# Fitting a helical minibinder to a DUF2267 protein

This site on a DUF2267 domain-containing protein from Tepidamorphaceae poses a mixed chemical problem. Flexible methionines and aromatic rings lie beside polar and positively charged side chains, so a binder must cover greasy surface without stranding groups that prefer water. Every structure and binding outcome here is computed, with nothing measured.

Target sequence: MDELVGRVMQAAEVDAGTARRVIEIELAFIKDHGPDEKVGELLRRIPGGEAIETPEAGSFGGMMGAMSAYAKLQGLGLGTSQLRSATKEILTFAREHGGDDDVDDIVRAIPLLSQVM

Starting 93-residue minibinder: SPPLPGETPEEREEREDRETLERLRIAYKGYRGFKEFLENEAEKLEEKVRRGEATRAEVEKLKSKRKALREMENSSEIKEMIRRLRELERRYN

Structure prediction before any mutation:
């Protein structure tokens, strides 16, 4: 996790607290919306990934969960370029640990994620 | 959420409705922000296309963003979110 925080700090030019929060929001979103098996395998391979807790996405459906995650990211004050850089770095890190095929399957299952990239 | 000590059924319903309203407000803010993000990205790409400066990849990005915007506009989940948001705002104004 500390390695990923440092990479996001550099890629998006944010402090460590902001970088951790972005990572938490995006990994929780992926965990909540991605295919259970693929996400489970990925998070087991990422240092600290198994500690990621799913936000309560409950009765509102997947789109509401996605919009809520985006609102939380906006609340951190990230510009469009920073958000894109952070997201790309997180996915690059995930590919390094979980393999390209699993990450591709996750991104394919979450079309809104590709729009930020 | 669990009942609070001494809470009547009516008090619990209002508390749960206000919790739901809070979640709807957050989701609506995200919807508005993400829609604006996609609209701004599409506008930049459309301008490149009009100037004849867009690459093939940029044309495909524009198609993807237009599709996402149409899906958001036609989403029954988003429409239901907005309807419920308006209902709870009227009830708890």
């Amino acid at each position: 996790m500390d390695e990923l925080v440092g990479r996001v700090m550099q890629a998006a030019e944010v402090d460590a607290g902001t970088a951790r929060r972005v990572i938490e929001i995006e990994l929780a979103f992926i965990k909540d919306h991605g295919p259970d098996e693929k996400v489970g395998e990925l998070l087991r391979r990422i240092p600290g990934g198994e500690a990621i807790e799913t936000p309560e996405a409950g009765s509102f459906g997947g789109m509401m969960g996605a919009m809520s995650a985006y609102a939380k990211l906006q609340g951190l004050g990230l510009g469009t370029s920073q958000l894109r850089s952070a997201t790309k770095e997180i996915l690059t890190f995930a590919r390094e640990h979980g393999g390209d095929d699993d990450v591709d399957d996750i991104v394919r299952a979450i079309p809104l994620l590709s729009q930020v990239m | 959420s669990p009942p609070l000590p001494g809470e009547t059924p009516e008090e619990r319903e209002e508390r749960e409705d206000r919790e739901t309203l809070e979640r709807l407000r957050i989701a609506y803010k995200g919807y508005r922000g993400f829609k604006e993000f996609l609209e701004n990205e599409a506008e930049k790409l459309e301008e490149k296309v009009r100037r004849g400066e867009a690459t093939r990849a940029e044309v495909e990005k524009l198609k993807s963003k237009r599709k996402a915007l149409r899906e958001m506009e036609n989403s029954s989940e988003i429409k239901e979110m907005i309807r419920r948001l308006r209902e709870l705002e009227r009830r708890y104004n």

Each mutant is built on the working design, the best so far, and compared with it. Edits always refer to the binder.

## Around target Q115 and M67

L38W+S64V+K65R+A68Y changes the residues surrounding target Q115: binder L38 and A68 pack against it, while S64 and K65 hydrogen-bond to it. In this variant, the predicted hold on the target is far weaker. No reliable pose emerges. Crowding by the rings or loss of the serine hydroxyl could be responsible.

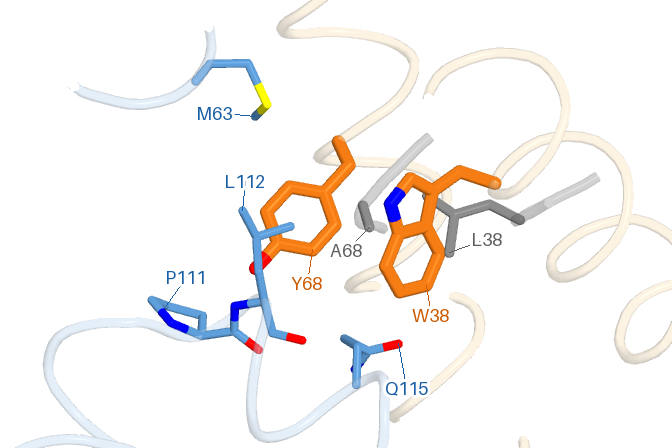
A68Y and L38W near target M63, P111, L112 and Q115, with old side chains gray, new ones orange and target residues blue. In every panel, a dashed line is a polar contact in that particular model; the description keeps to bonds found in a majority of the models.

R23I+G30L+Y31L+L38N alters helix 1, where R23, Y31 and L38 meet target F60, M67 and Q115, respectively, and G30 grazes target M67, Y70, A71 and Q74. Predicted affinity decreases sharply relative to the working design. The binder cannot be placed with confidence, perhaps because leucine fills space that glycine leaves for the target helix.

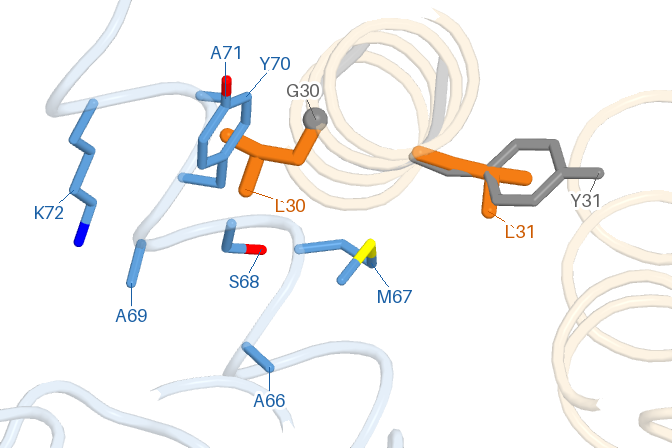
G30L and Y31L, overlaid on the earlier pose, beside target M67, Y70 and A71.

R23Y+I26V+G30M+F34V revisits positions 23 and 30 and shortens I26, which touches target S68, and F34, which spans target M67, Y70, L112 and Q115. Our model suggests that these edits greatly hinder recognition. The geometry is uncertain, but valine probably cannot match the ring's reach.

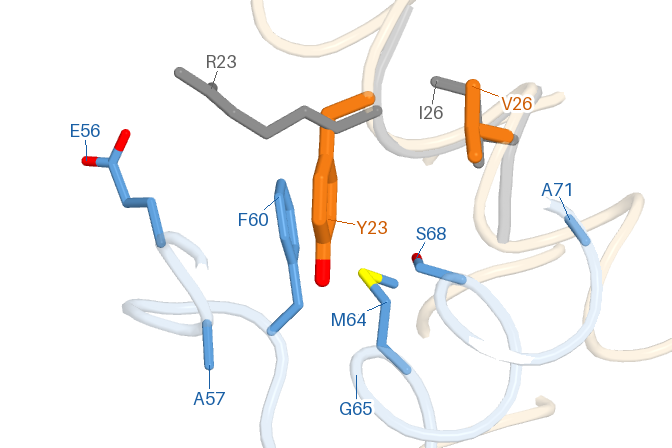
R23Y and I26V, overlaid on the earlier pose, near target F60 and S68.

A27F+K29Y+G33M+I78M replaces three helix 1 residues that skim the target between M64 and Q74, plus I78, which rests on target M63. The set is notable for severely impairing predicted binding. There is no dependable pose to explain why, though added bulk may hold the helices apart.

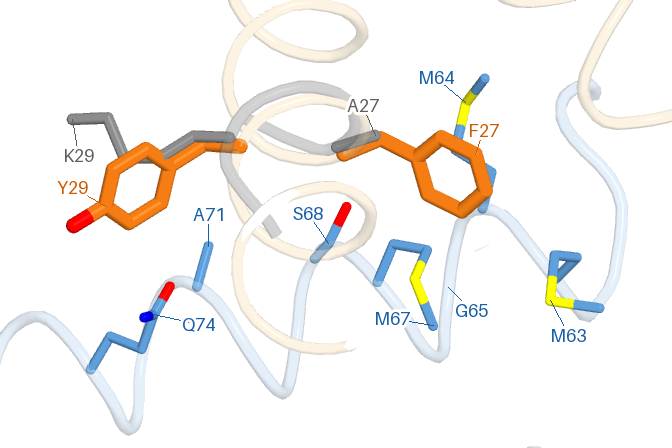
A27F and K29Y, overlaid on the earlier pose, facing target M64, S68 and Q74.

## The polar edge at target S68 and K72

D17E+R23D+I26E+E41D makes helix 1 more acidic. D17 has no steady partner, R23 and I26 touch target F60 and S68, and E41 pairs with target R84. The variant behaves as an improved binder in the prediction and becomes the working design. E26 hydrogen-bonds to target S68 and forms a salt bridge with target K72. D23 and D41 keep their positions' partners, and F37 gains contact with target R84. The new charge pair plausibly helps, although no edit is isolated.

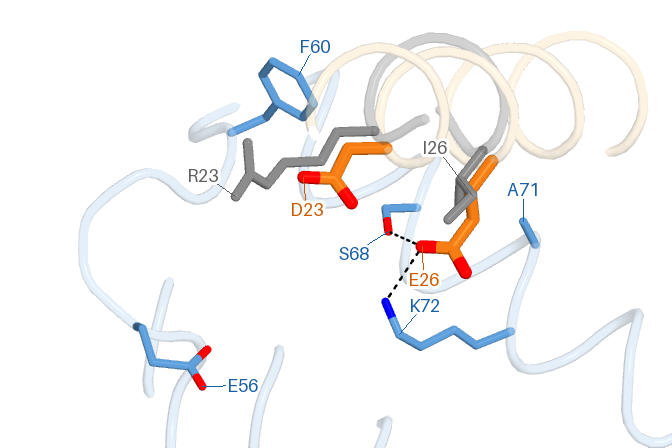
I26E and R23D with target F60, S68 and K72.

L24Y+E26T+A27L+E77M changes that glutamate along with L24, which lies against target F60, the lightly touching A27, and E77, which hydrogen-bonds to the backbone of target M63 and M64. The modelled hold is much weaker. L27 adds packing, but Y24 has no steady contact, T26 only brushes target A71, and M77 merely rests on target M64. The lost polar bonds may outweigh the gain.

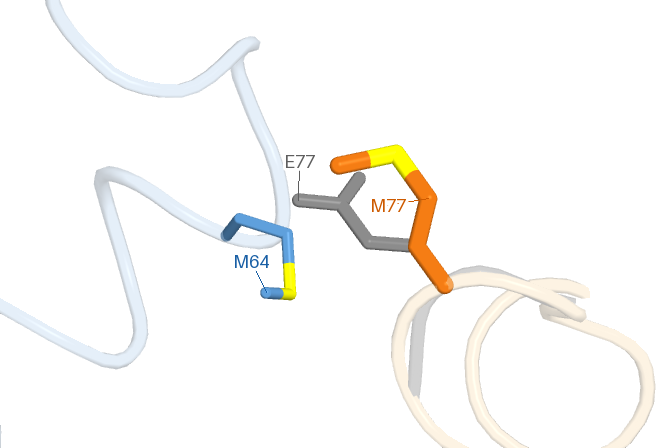
E77M beside target M64, with the old binder overlaid on the new pose.

E26H+A27V+K65H+E77Q returns to three of those positions and adds K65, a hydrogen-bond partner of target Q115. Computed affinity falls steeply. H26 still bonds to target S68 and V27 meets target F60 and M64, but the salt bridge to target K72 disappears, as do the hydrogen bonds from positions 65 and 77. Again, extra packing seems insufficient compensation.

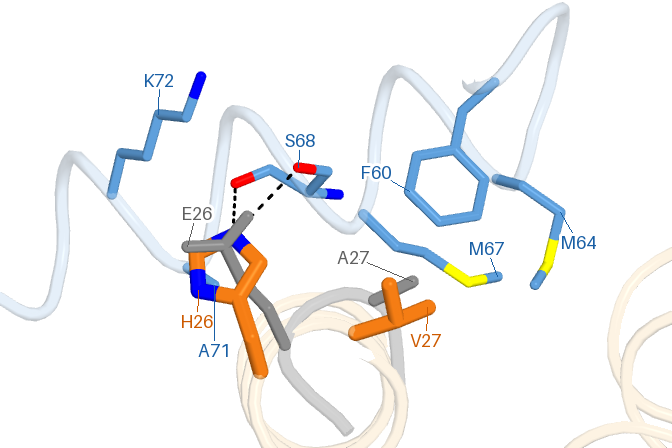
E26H and A27V among target F60, M64, S68 and K72.

## The hydrophobic face from target F60 to V116

L24F+A27I+Y31W+F37M reshapes helix 1. L24 and Y31 cover target F60 and M67, A27 makes only glancing contact, and F37 meets target T80, R84 and V116. Our model suggests that the combination enhances recognition, and it is carried forward. F24 now also reaches target M64, I27 sits against target F60, M64 and S68, W31 stays on target M67, and M37 adds target Y70. Fuller nonpolar packing probably offsets the backbone hydrogen bonds lost by binder K65 and E77.

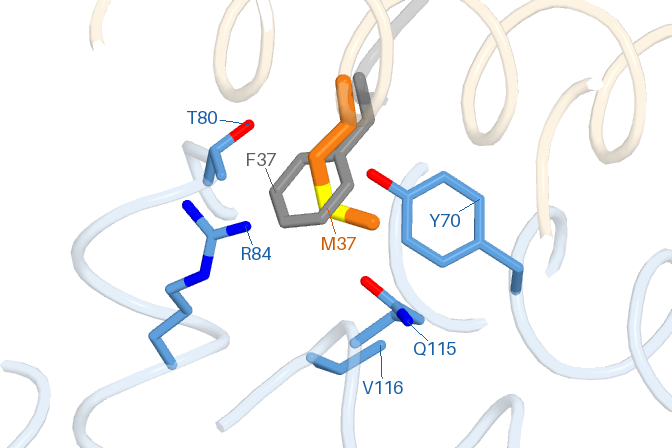
F37M amid target Y70, T80, R84 and V116.

D23M+G30L+D41W+M72F replaces G30, D23 beside target F60, D41 opposite target R84, and M72 against target M63 and M67. It merits attention because predicted binding is badly impaired. No trustworthy pose remains. Filling the glycine's space and removing a salt bridge are both plausible causes.

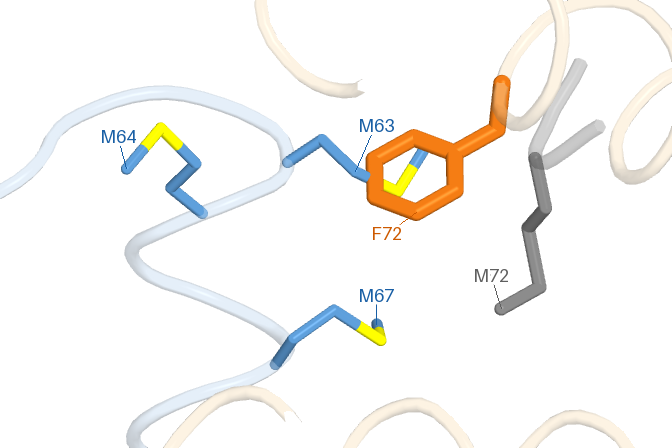
M72F, overlaid on the earlier pose, near target M63, M64 and M67.

F34L+L38I+D41E+A68M alters the broadly packed F34, the salt-bridging D41, and L38 and A68 beside target Q115. The variant is modelled as a poorer binder. L34 retains target M67 and Y70 but loses target L112, Q115 and V116. I38 and E41 preserve their contacts, and binder M68 adds target P111 and L112, so the missing ring is a reasonable suspect.

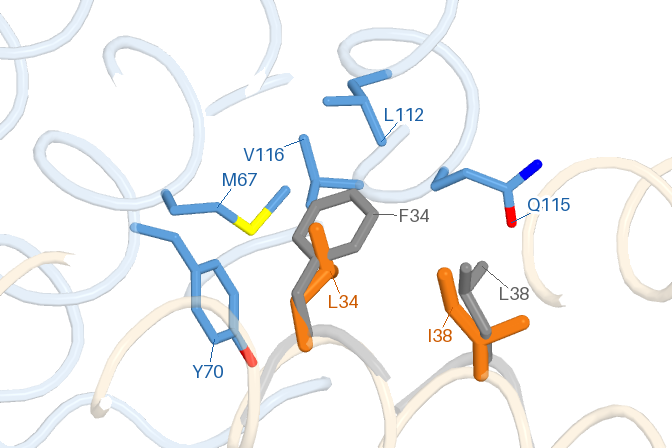
F34L and L38I facing target M67, Y70, L112, Q115 and V116.

## Along helix 1 and its flanking contacts

E26F+D41Q+S64P+K65R replaces the acids paired with target K72 and R84 and the hydrogen-bond partners of target Q115. The predicted hold is weaker. F26 lies against target S68, A71 and K72, Q41 and P64 hardly reach the target, and R65 keeps its hydrogen bond. Neutral contact apparently substitutes poorly for charge pairing, and proline may also disturb helix 2.

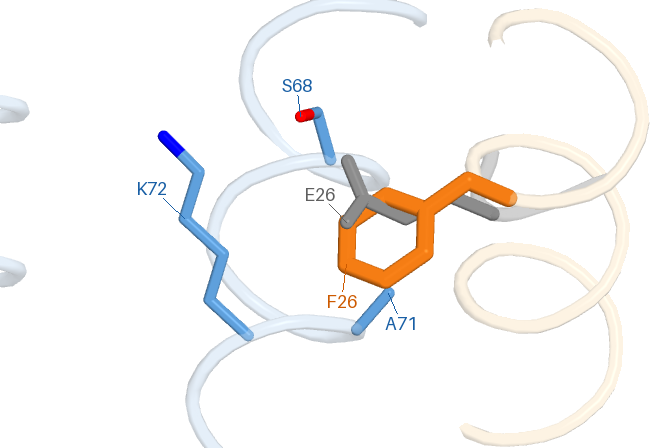
E26F beside target S68, A71 and K72.

D23Y+F24I+I27Y+G30M changes the cluster covering target F60, together with G30. Expected affinity drops far below that of the working design. No pose is convincing, but bulky groups at 27 and 30 may obstruct close approach.

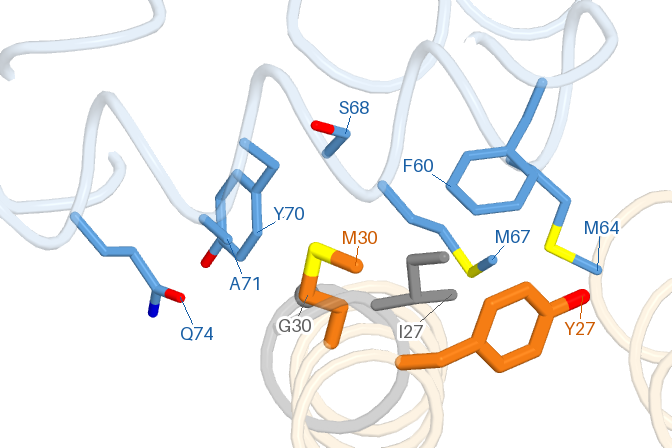
I27Y and G30M, overlaid on the earlier pose, near target F60, M64, M67 and Y70.

D23R+K29Q+M37L+K65Y involves D23 on target F60, K29 near target Q74, M37 across target Y70, T80, R84 and V116, and K65 bonded to target Q115. The model suggests that these edits hinder recognition. R23 gains a hydrogen bond to the backbone of target A57, but L37 loses target R84 and V116, Y65 offers only packing, and F34 loses target L112 and Q115. That end of the interface probably loosens.

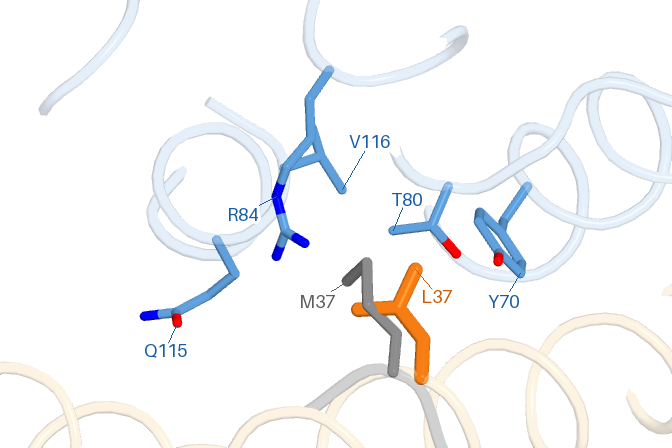
M37L with target Y70, T80, R84 and V116.

I27L+F34H+S64D+E77D changes the packing residues I27 and F34, the S64 hydroxyl bonded to target Q115, and E77 against target M64. It is instructive because computed binding suffers greatly. Without a credible pose the cause stays open, though polar histidine may suit the greasy surroundings of position 34 poorly.

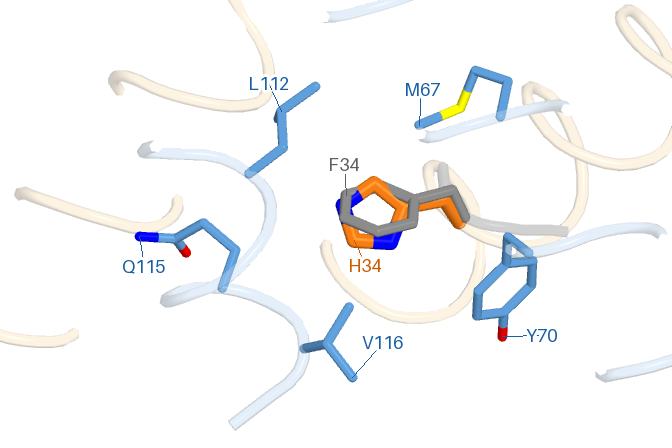
F34H among target M67, Y70, L112 and V116.

F24H+I27S+D41K+E77W replaces F24 and I27 over target F60 and M64, D41 opposite target R84, and E77 beside target M64. The variant behaves as a compromised binder in the model. S27 and K41 find backbone hydrogen bonds, and W77 spreads over target M63, M64 and M67. However, H24 and S27 both miss target F60 and the salt bridge to target R84 is gone, which likely costs more.

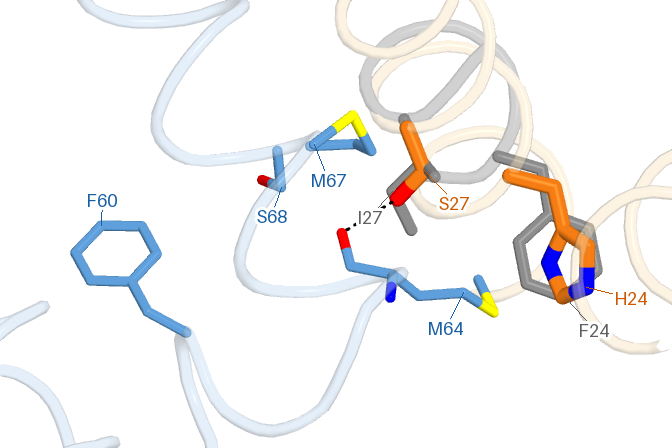
I27S and F24H near target F60, M64, M67 and S68.

E26K+G30F+E77F+I78Y reverses the charge facing target K72 and puts rings at G30 and at E77 and I78, which both touch target M64. The predicted hold is far weaker. The binder finds no well-defined placement, possibly through charge repulsion and crowding.

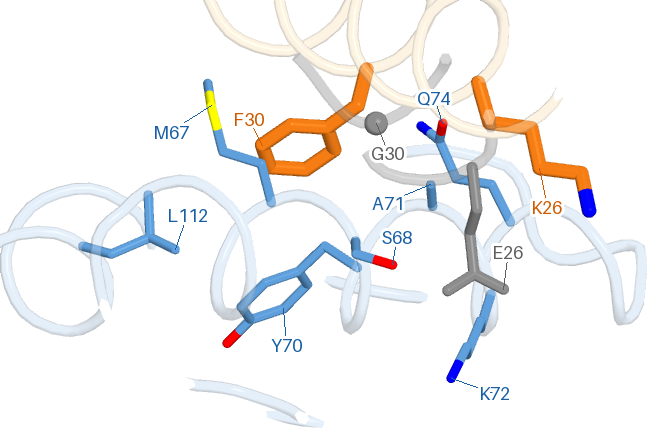
G30F and E26K beside target M67, Y70, A71 and K72.

## The whole interface

The best design carries D17E+R23D+I26E+E41D and L24F+A27I+Y31W+F37M. It has a confidently modelled interface and is predicted to bind far better than the start.

Final sequence: SPPLPGETPEEREEREERETLEDFREIYKGWRGFKEMLENDAEKLEEKVRRGEATRAEVEKLKSKRKALREMENSSEIKEMIRRLRELERRYN

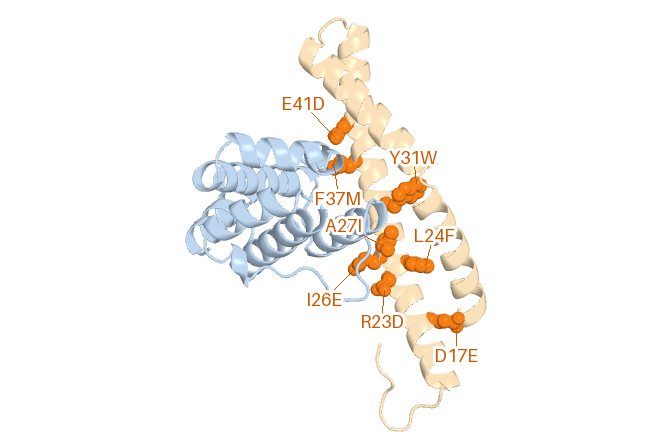
The final complex, with the target pale blue, the binder pale orange and side chains that differ from the start as orange spheres.

The predictions favor a hydrophobic stripe on binder helix 1: F24 and I27 over target F60 and M64, W31 on target M67, an aromatic F34 reaching from target M67 to V116, and a flexible M37 between target Y70 and R84. Acids at 26 and 41 flank the stripe and pair with target K72 and R84. Binder S64 and K65 hydrogen-bond to target Q115, while binder M72, I78 and M81 cover the target's methionines.

Because edits come in groups, individual preferences remain inferences. The predictions favor keeping G30 and E77, since every mutant replacing either fares worse. They argue against shrinking F34, placing an aromatic ring at 27, making 24 and 27 polar, and neutralizing or reversing the flanking acids.